Mutating a minibinder against TmoT

The target is the response regulator TmoT from Bradyrhizobium, possibly a single domain of it: MSFVRARTLGSKWRFRFRDKVEAPDLPTAKIVFVVDDNPSMLRGIGRLLREYGFASRLFETGNALLMDGGFDRALCLILDVNLSDGSGIELRHRLTDQGVDVPVIYITGNDNPATRMAAMASGCVAYLTKPFTAKSLMQPIEQLLAGAV

The starting design is a 66-residue minibinder: HVRIEAEDEGDQWRVRIYDANTNELLAQQPIPKSDAENGILFLHEGDMYRLDKDGKVTPVSDEDLQ

In silico complex, binder last:
């Protein structure tokens, strides 16, 4: 099974009318998914993504992400390594086991060699420590959009 | 509440974030100076800050985002 059933009637119905208008000047039809158990961090990342023209889906837990699905529209996943309901790295492995092949960017407030090695071994396009710069997050995302991964 | 300092390390800044009440070091991160001309935006605990080319760190409100 390659993904969680998420109301196959088109992901979350249509979370906005304008999201179905395919204007050639809009950034992408793809969505950045974010998981972080700190609501303020989610809002900050969501705001930054919006400023750069990206749509986002924000989740406070790994389980909420898994229950939502809809990964066929995902440009990438931003995963906090330390989540209230487990590890972002374990979440990445769970997604891989379900056949979800979406690029991952990790963020962490507790960088250490074991965590860094585990994150790199799971396969990611970036591994960022908090605090992080806007450029350090957005540059790999923009490269994914351009197809230069 | 945090207190944020940037130390000049030559080709990079070292940003240190302290608890303003206890003065405990909460986080630190080297930041390359390559984009310093327009200031460097960074996030800590969901709050956004601007590090300018002189090493000054100021908070950025949502209204100030460009």
């Amino acid at each position: 099974m390659s993904f969680v059933r998420a109301r196959t009637l088109g992901s979350k119905w249509r979370f906005r009318f304008r999201d179905k208008v395919e204007a050639p000047d809009l950034p992408t039809a793809k969505i950045v998914f974010v998981v972080d158990d700190n609501p303020s961090m989610l809002r900050g990342i969501g705001r930054l993504l919006r400023e750069y023209g990206f749509a986002s889906r924000l989740f406070e837990t790994g389980n909420a992400l898994l229950m939502d699905g809809g990964f066929d529209r995902a440009l990438c996943l931003i995963l906090d390594v330390n989540l209230s309901d487990g590890s972002g790295i374990e979440l990445r492995h769970r997604l891989t086991d379900q056949g979800v092949d979406v690029p991952v960017i990790y963020i962490t407030g507790n960088d250490n060699p074991a965590t860094r090695m585990a994150a790199m071994a799971s396969g990611c396009v970036a591994y960022l420590t908090k605090p992080f710069t806007a450029k350090s997050l957005m540059q790999p995302i923009e490269q994914l959009l351009a197809g230069a991964v | 509440h945090v207190r944020i300092e940037a130390e000049d390390e030559g080709d990079q800044w070292r940003v240190r974030i302290y608890d303003a009440n206890t003065n405990e070091l909460l986080a630190q991160q080297p930041i390359p100076k390559s984009d310093a001309e327009n200031g460097i935006l960074f996030l800590h605990e969901g709050d956004m800050y601007r590090l300018d080319k002189d090493g000054k760190v100021t908070p950025v409100s949502d209204e100030d985002l460009q």

The site combines a target segment from Thr129 to Lys135, a helix carrying Gly44, Ile45, Arg47 and Leu48, and the loop residue Asn38. The binder's fourth strand lies along that segment, held by backbone hydrogen bonds. Both the structures and the effects on binding are computational predictions, not experimental measurements.

Each trial mutates the binder and is compared with the baseline, the best design so far. Mutations carry forward only where stated.

What happens on changing Gly46 to Val? This loop glycine grazes target Ser40, Met41 and Gly44. The variant ranks far worse and cannot be placed reliably. Valine may crowd the target helix, or the loop may need a backbone shape that glycine adopts more easily.

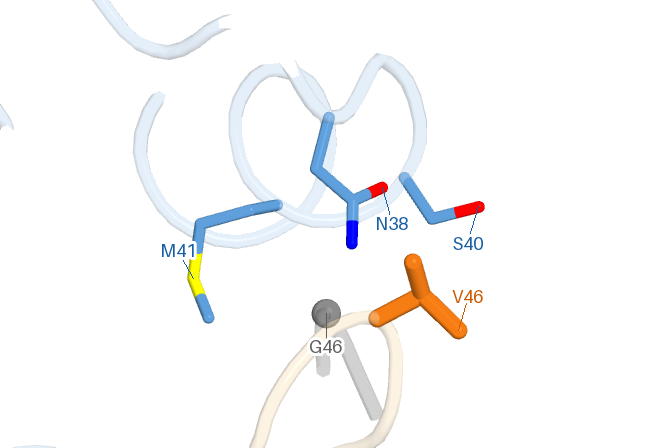
Gly46 to Val is laid onto the earlier pose beside target Asn38, Ser40 and Met41, with the old residue gray, the new orange and the target blue. Each close-up shows one of several predicted models, with close polar atoms joined by dashes; the text follows the consensus of the predictions, so the two can differ.

How do Trp13 to Tyr, Glu45 to Arg and Asp62 to Glu fare together? Trp13, in strand two, has no steady target contact; in the loops, Glu45 hydrogen bonds to target Asn38 and Asp62 rests against target Arg47. Predicted affinity falls, and the pose is uncertain. The charge reversal at 45 could disturb the hydrogen bond, though no single mutation can be blamed.

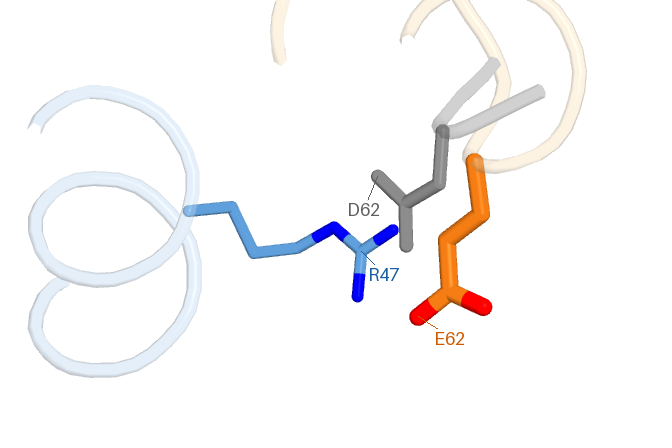
Asp62 to Glu appears with target Arg47.

What does Leu43 to Val do? In strand four, Leu43 nestles against target Gly44, Ile45 and Phe132 and shares a backbone hydrogen bond with Phe132. The mutation is expected to hurt, and no dependable pose emerges. The shorter valine probably cannot reach as far into this hydrophobic patch.

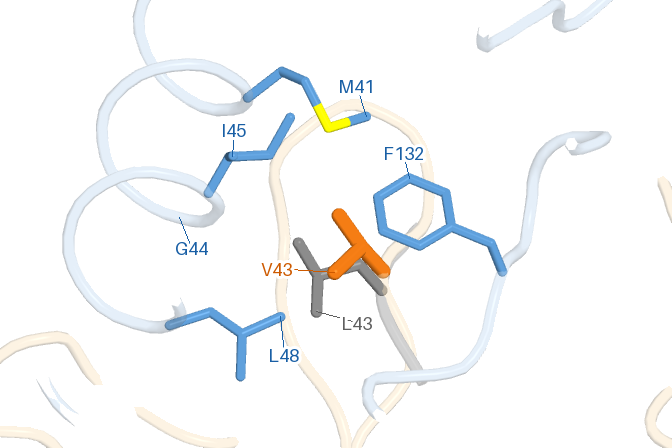
Leu43 to Val is shown among target Met41, Gly44, Ile45, Leu48 and Phe132.

What about Gln29 to Gly, Leu41 to Trp and Leu43 to Tyr? Gln29, in strand three, hydrogen bonds to target Thr129 and touches Pro131, while the leucines pair their backbones with target Ala134 and Phe132. Predicted affinity falls sharply, leaving the placement unclear. Bulky rings may obstruct the pairing and glycine removes a bonding side chain, but these effects are not separated.

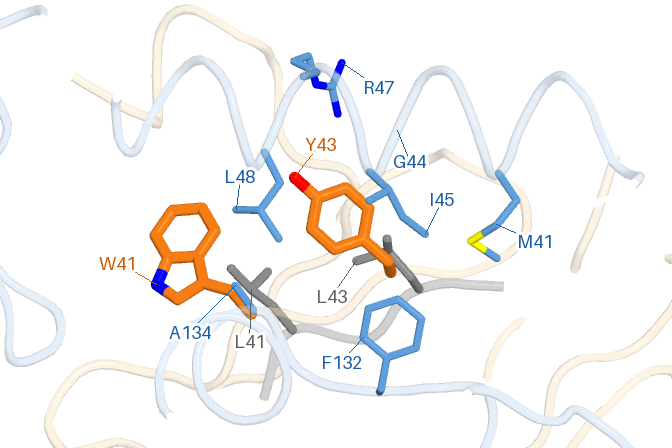
Leu43 to Tyr and Leu41 to Trp appear near target Gly44, Ile45, Phe132 and Ala134.

How does Phe42 to Lys compare? This ring in strand four lies against target Thr133. The mutation is predicted to weaken binding greatly, with no convincing pose. A flexible, charged chain is probably a poor substitute for the ring's broad packing surface.

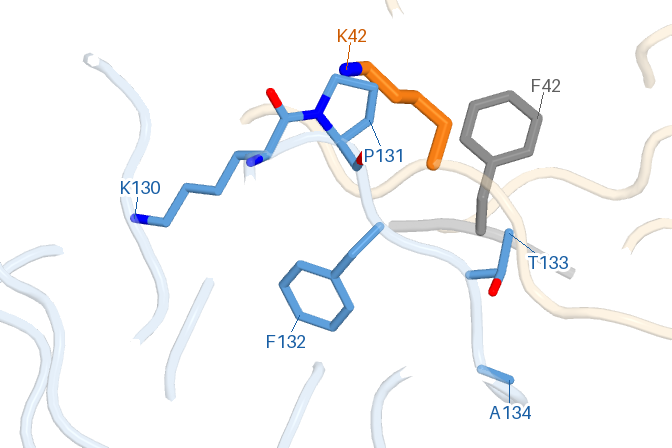
Phe42 to Lys is laid onto the earlier pose along target Lys130 through Ala134.

What comes of Met48 to Phe? The methionine, in strand five, touches target Leu48. This variant ranks far better and becomes the baseline. Phe48 reaches both Leu48 and Gly44 of the target; binder Gln29 also gains a hydrogen bond to the target Thr129 backbone, and binder Leu41 settles against target Ala134. The flat ring likely covers helix surface that glycine, lacking a side chain, leaves open.

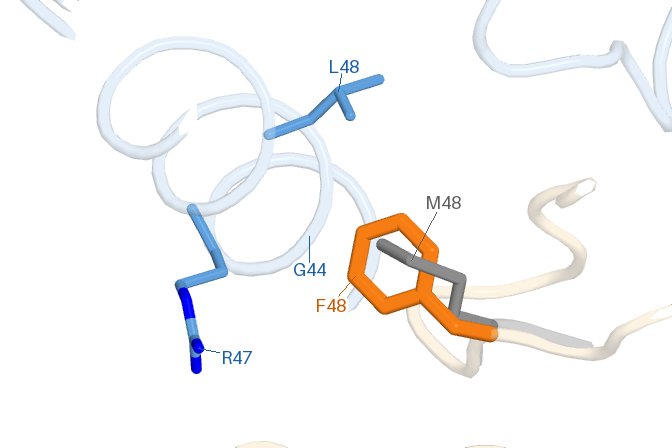
Met48 to Phe is shown with target Gly44, Arg47 and Leu48.

What if Ala27 to Trp, Phe42 to Lys and Leu65 to Tyr are combined? Ala27, in strand three, skims target Lys130 and Pro131, Phe42 meets target Thr133, and Leu65, in the tail, leans on target Arg47. The set is expected to hurt badly and gives no reliable pose. Lys42 ranks far worse on its own, so it may be explanation enough.

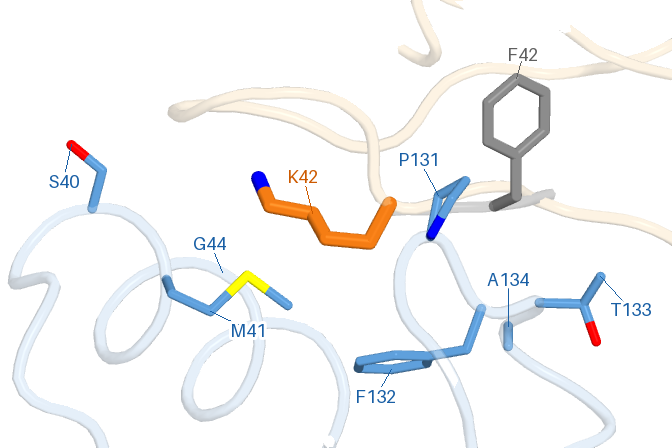
Phe42 to Lys is overlaid on the earlier pose near target Pro131, Phe132 and Thr133.

What does His1 to Asn do? The binder's first residue has no steady contact with the target. Predicted affinity rises, and Asn1 joins the baseline. The pose shifts, but the asparagine makes no steady contact either, so its contacts do not explain the gain.

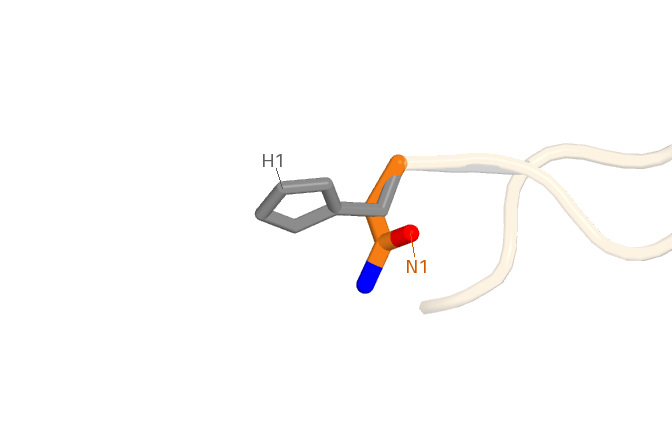
His1 to Asn is shown with the old binder laid onto the new pose and no target residue near enough to draw.

What is the effect of Leu65 to Asn? The tail leucine lies against target Arg47. The variant ranks far worse. In a shifted pose, Asn65 only brushes target Arg47 and Glu51, suggesting that a small polar group cannot replace leucine's packing along the arginine.

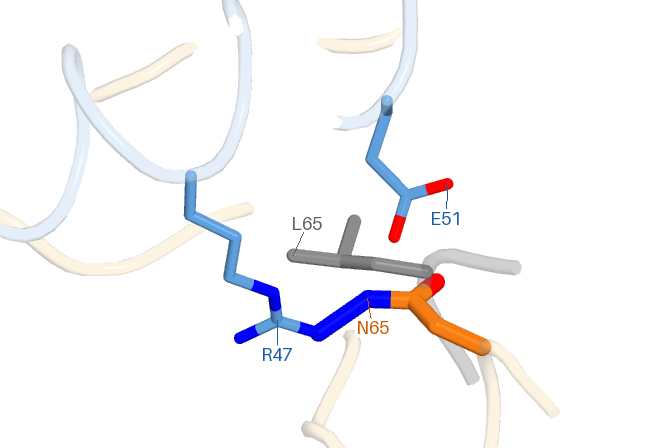
Leu65 to Asn appears beside target Arg47 and Glu51.

How does Glu45 to Leu fare? The loop glutamate hydrogen bonds to target Asn38. Predicted affinity falls steeply. Leu45 merely grazes target Asn38, Ser40 and Met41, the pose moves, and binder Leu65 loses its packing against target Arg47. The position seems to need a hydrogen bond acceptor, which leucine's side chain lacks.

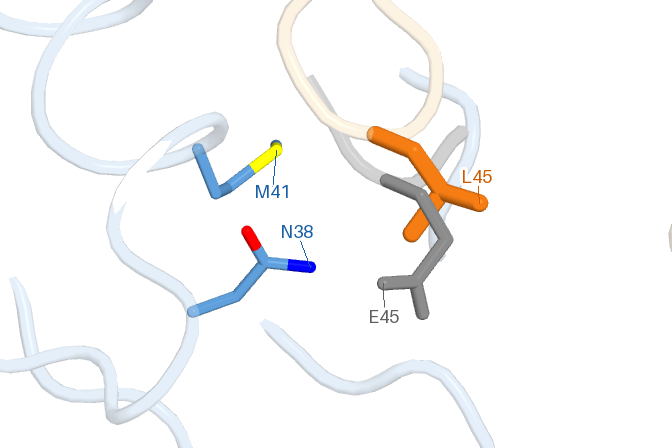
Glu45 to Leu is shown with target Asn38 and Met41.

What follows from Ile40 to Thr, Leu41 to Ser and Phe42 to His? In strand four, Ile40 and Phe42 touch target Thr133, while Leu41 packs and pairs with target Ala134. The trio is predicted to weaken binding greatly, and the pose is unresolved. Making the whole stretch more polar probably costs hydrophobic packing, though each mutation's share is unknown.

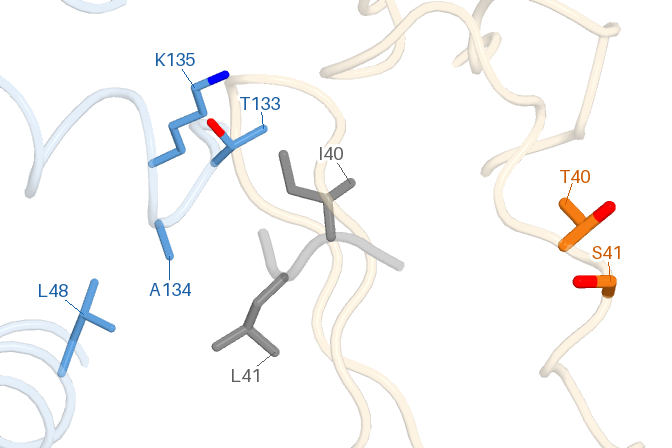
Ile40 to Thr and Leu41 to Ser are laid onto the earlier pose near target Leu48, Thr133, Ala134 and Lys135.

What does Gln66 to Asp do? The terminal glutamine lightly touches target Arg7, Arg47 and Glu51. This mutation is expected to hurt. Asp66 keeps only a faint contact with target Glu51, the pose shifts, and binder Asp35 loses its packing against target Lys135. Repulsion from the target glutamate may contribute.

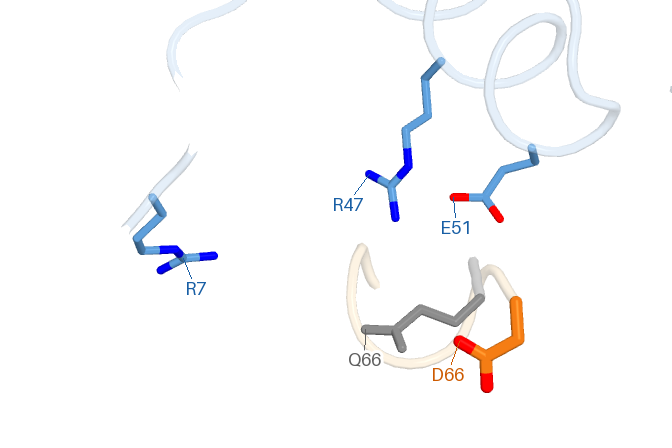
Gln66 to Asp appears with target Arg7, Arg47 and Glu51.

How about Gln28 to Glu, Asp35 to Leu and Gln66 to Glu? Gln28, in strand three, skims target Lys130 and Pro131, the helical Asp35 forms a salt bridge with target Lys135, and Gln66 has the light contacts just described. The combination ranks far worse. The pose moves, Leu35 has no steady partner, and Glu28 and Glu66 just graze target Pro131 and Glu51, respectively. The lost salt bridge is a plausible cause, but is not tested alone.

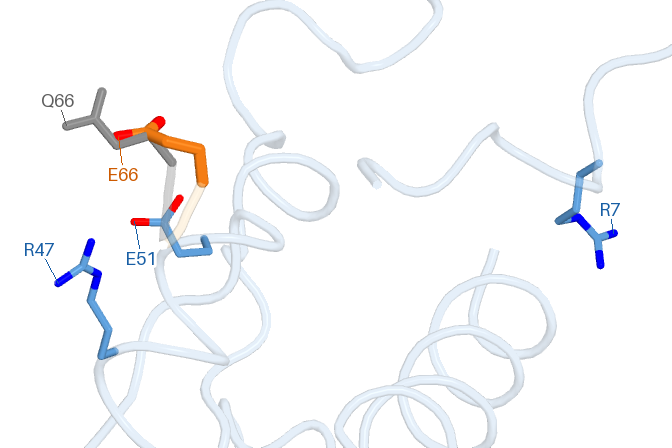
Gln66 to Glu is shown near target Arg7, Arg47 and Glu51.

What happens with Ala27 to Glu, Gln29 to Tyr and Ile40 to Val? Ala27 brushes target Lys130 and Pro131, Gln29 hydrogen bonds to target Thr129 and Pro131, and Ile40 touches target Thr133. Predicted affinity falls a long way, with no trustworthy pose. Tyrosine probably cannot reproduce glutamine's bonds, although the other mutations may contribute.

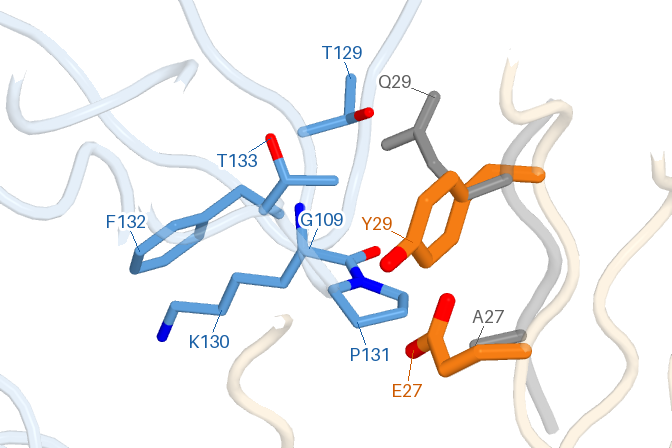
Gln29 to Tyr and Ala27 to Glu appear near target Thr129, Lys130 and Pro131.

Where do Asp35 to Asn, Leu43 to Ala and Leu51 to Ile lead? Asp35 pairs with target Lys135, Leu43 contacts target Met41, Gly44 and Phe132, and Leu51, in strand five, has no steady target contact. The set is expected to hurt severely and cannot be placed with confidence. Losing the charge at 35, the bulk at 43, or both could account for it.

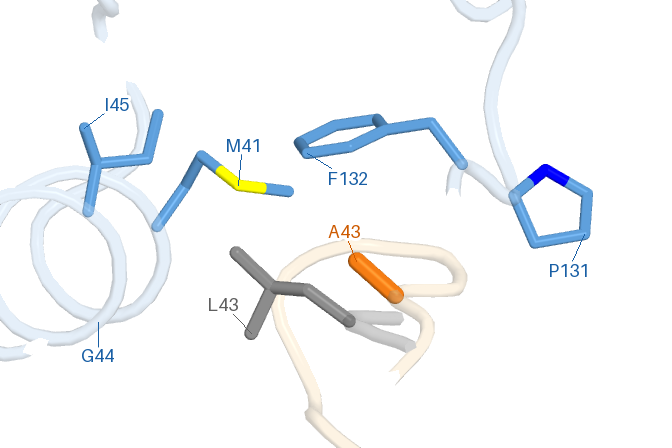
Leu43 to Ala is shown among target Met41, Gly44, Ile45, Pro131 and Phe132.

How do Ala36 to Val, Phe48 to Met and Lys56 to Arg compare? Phe48 covers target Gly44 and Leu48; Ala36, in the helix, and Lys56, in strand six, lack steady target contacts. The variant ranks worse. In a shifted pose, Met48 retains only target Leu48, binder Leu41 stops packing against target Ala134, and Val36 and Arg56 gain no partners. This supports the inference that the ring at 48 matters.

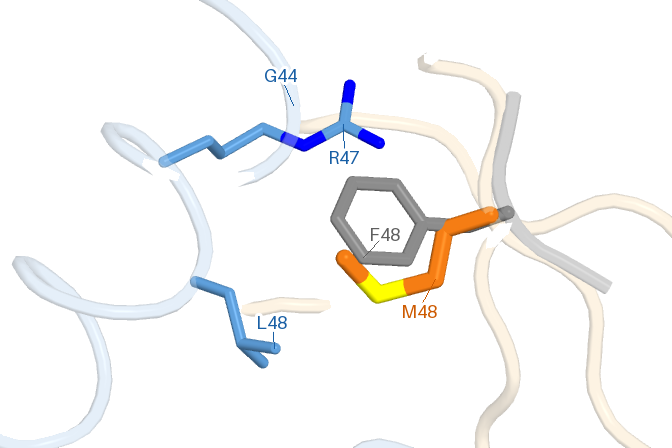
Phe48 to Met appears with target Gly44, Arg47 and Leu48.

What comes of Asp11 to Lys, Ile40 to Thr and His44 to Tyr? The loop residue Asp11 has no steady target contact; in strand four, Ile40 rests on target Thr133 and His44 skims target Pro131. The mutations are predicted to strengthen binding, and all three enter the baseline. The pose shifts, with Tyr44 lying against target Pro131, Thr40 only grazing target Thr133 and Lys11 unengaged. Aromatic rings stack well on proline, making Tyr44 a plausible but unproven source of the gain.

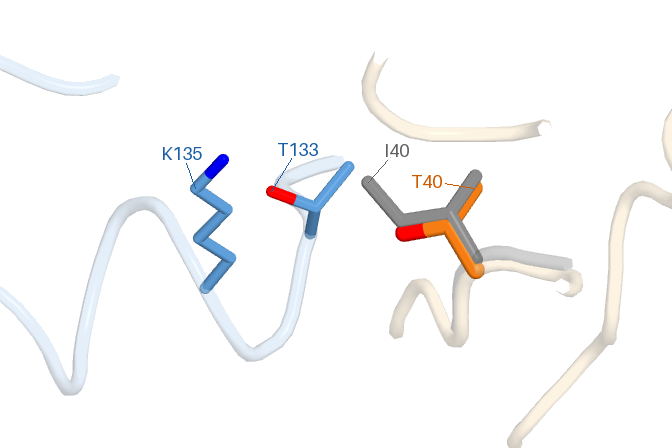
Ile40 to Thr is shown beside target Thr133 and Lys135.

What is the effect of Leu41 to Val? The leucine meets target Ala134 through both packing and a backbone hydrogen bond. Predicted affinity is essentially unchanged, so the baseline stays. Val41 loses the packing but keeps the bond, which may be the more important contact.

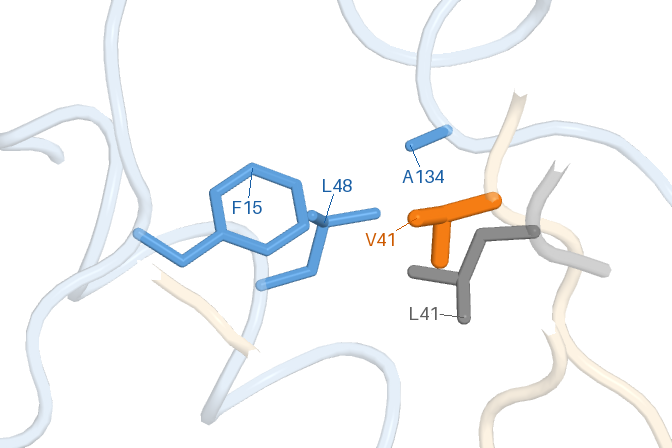
Leu41 to Val appears with target Phe15, Leu48 and Ala134.

What about Asp62 to Trp, Leu65 to Tyr and Gln66 to Ser? In the tail, Asp62 has a backbone hydrogen bond with target Arg47, Leu65 leans on the same arginine, and Gln66 now lacks a steady partner. The variant ranks about the same and is not kept. In a shifted pose, Trp62 lies on target Arg47 and Glu51, Tyr65 meets target Phe17, and Ser66 stays free. The new aromatic packing may offset the contacts lost.

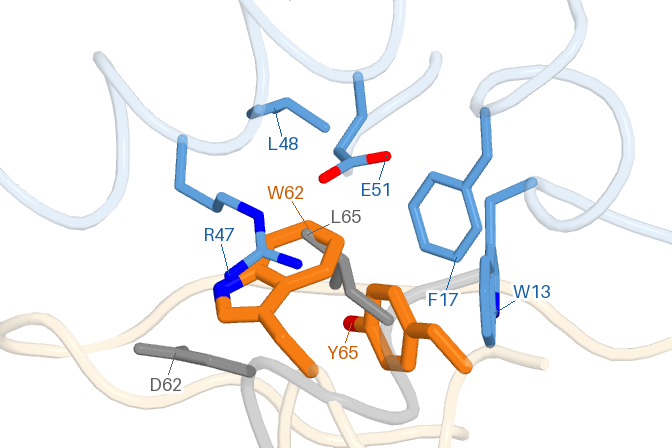
Leu65 to Tyr and Asp62 to Trp appear near target Phe17, Arg47 and Glu51, with the old binder laid onto the new pose.

The best design carries His1 to Asn, Asp11 to Lys, Ile40 to Thr, His44 to Tyr and Met48 to Phe, and ranks far better than the start: NVRIEAEDEGKQWRVRIYDANTNELLAQQPIPKSDAENGTLFLYEGDFYRLDKDGKVTPVSDEDLQ

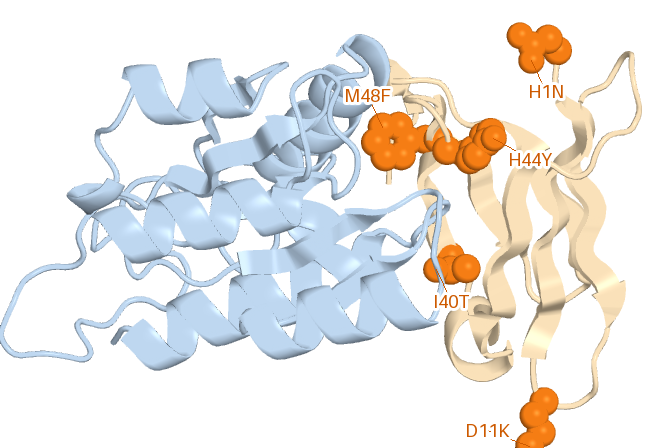
The final complex shows the target in pale blue, the binder in pale orange and the side chains that differ from the start as orange spheres.

What does TmoT want from a binder? The predictions favor a strand whose positions 41 and 43 pair backbones with target Ala134 and Phe132. Along it they favor leucine or valine at 41, phenylalanine at 42, leucine at 43 and possibly tyrosine at 44. The clearest gain comes from phenylalanine at 48, over target Gly44 and Leu48.

Around this core, the predictions favor glutamate at 45 for target Asn38, glycine at 46, and a large tail side chain against target Arg47. Glutamine at 29 for target Thr129 and aspartate at 35 for target Lys135 also look useful, though that evidence comes from combined mutations. The changes to avoid, each predicted to hurt on its own, are lysine at 42, the shorter valine at 43, nonpolar leucine at 45, the bulk of valine at 46, small polar asparagine at 65 and aspartate at 66, near target Glu51.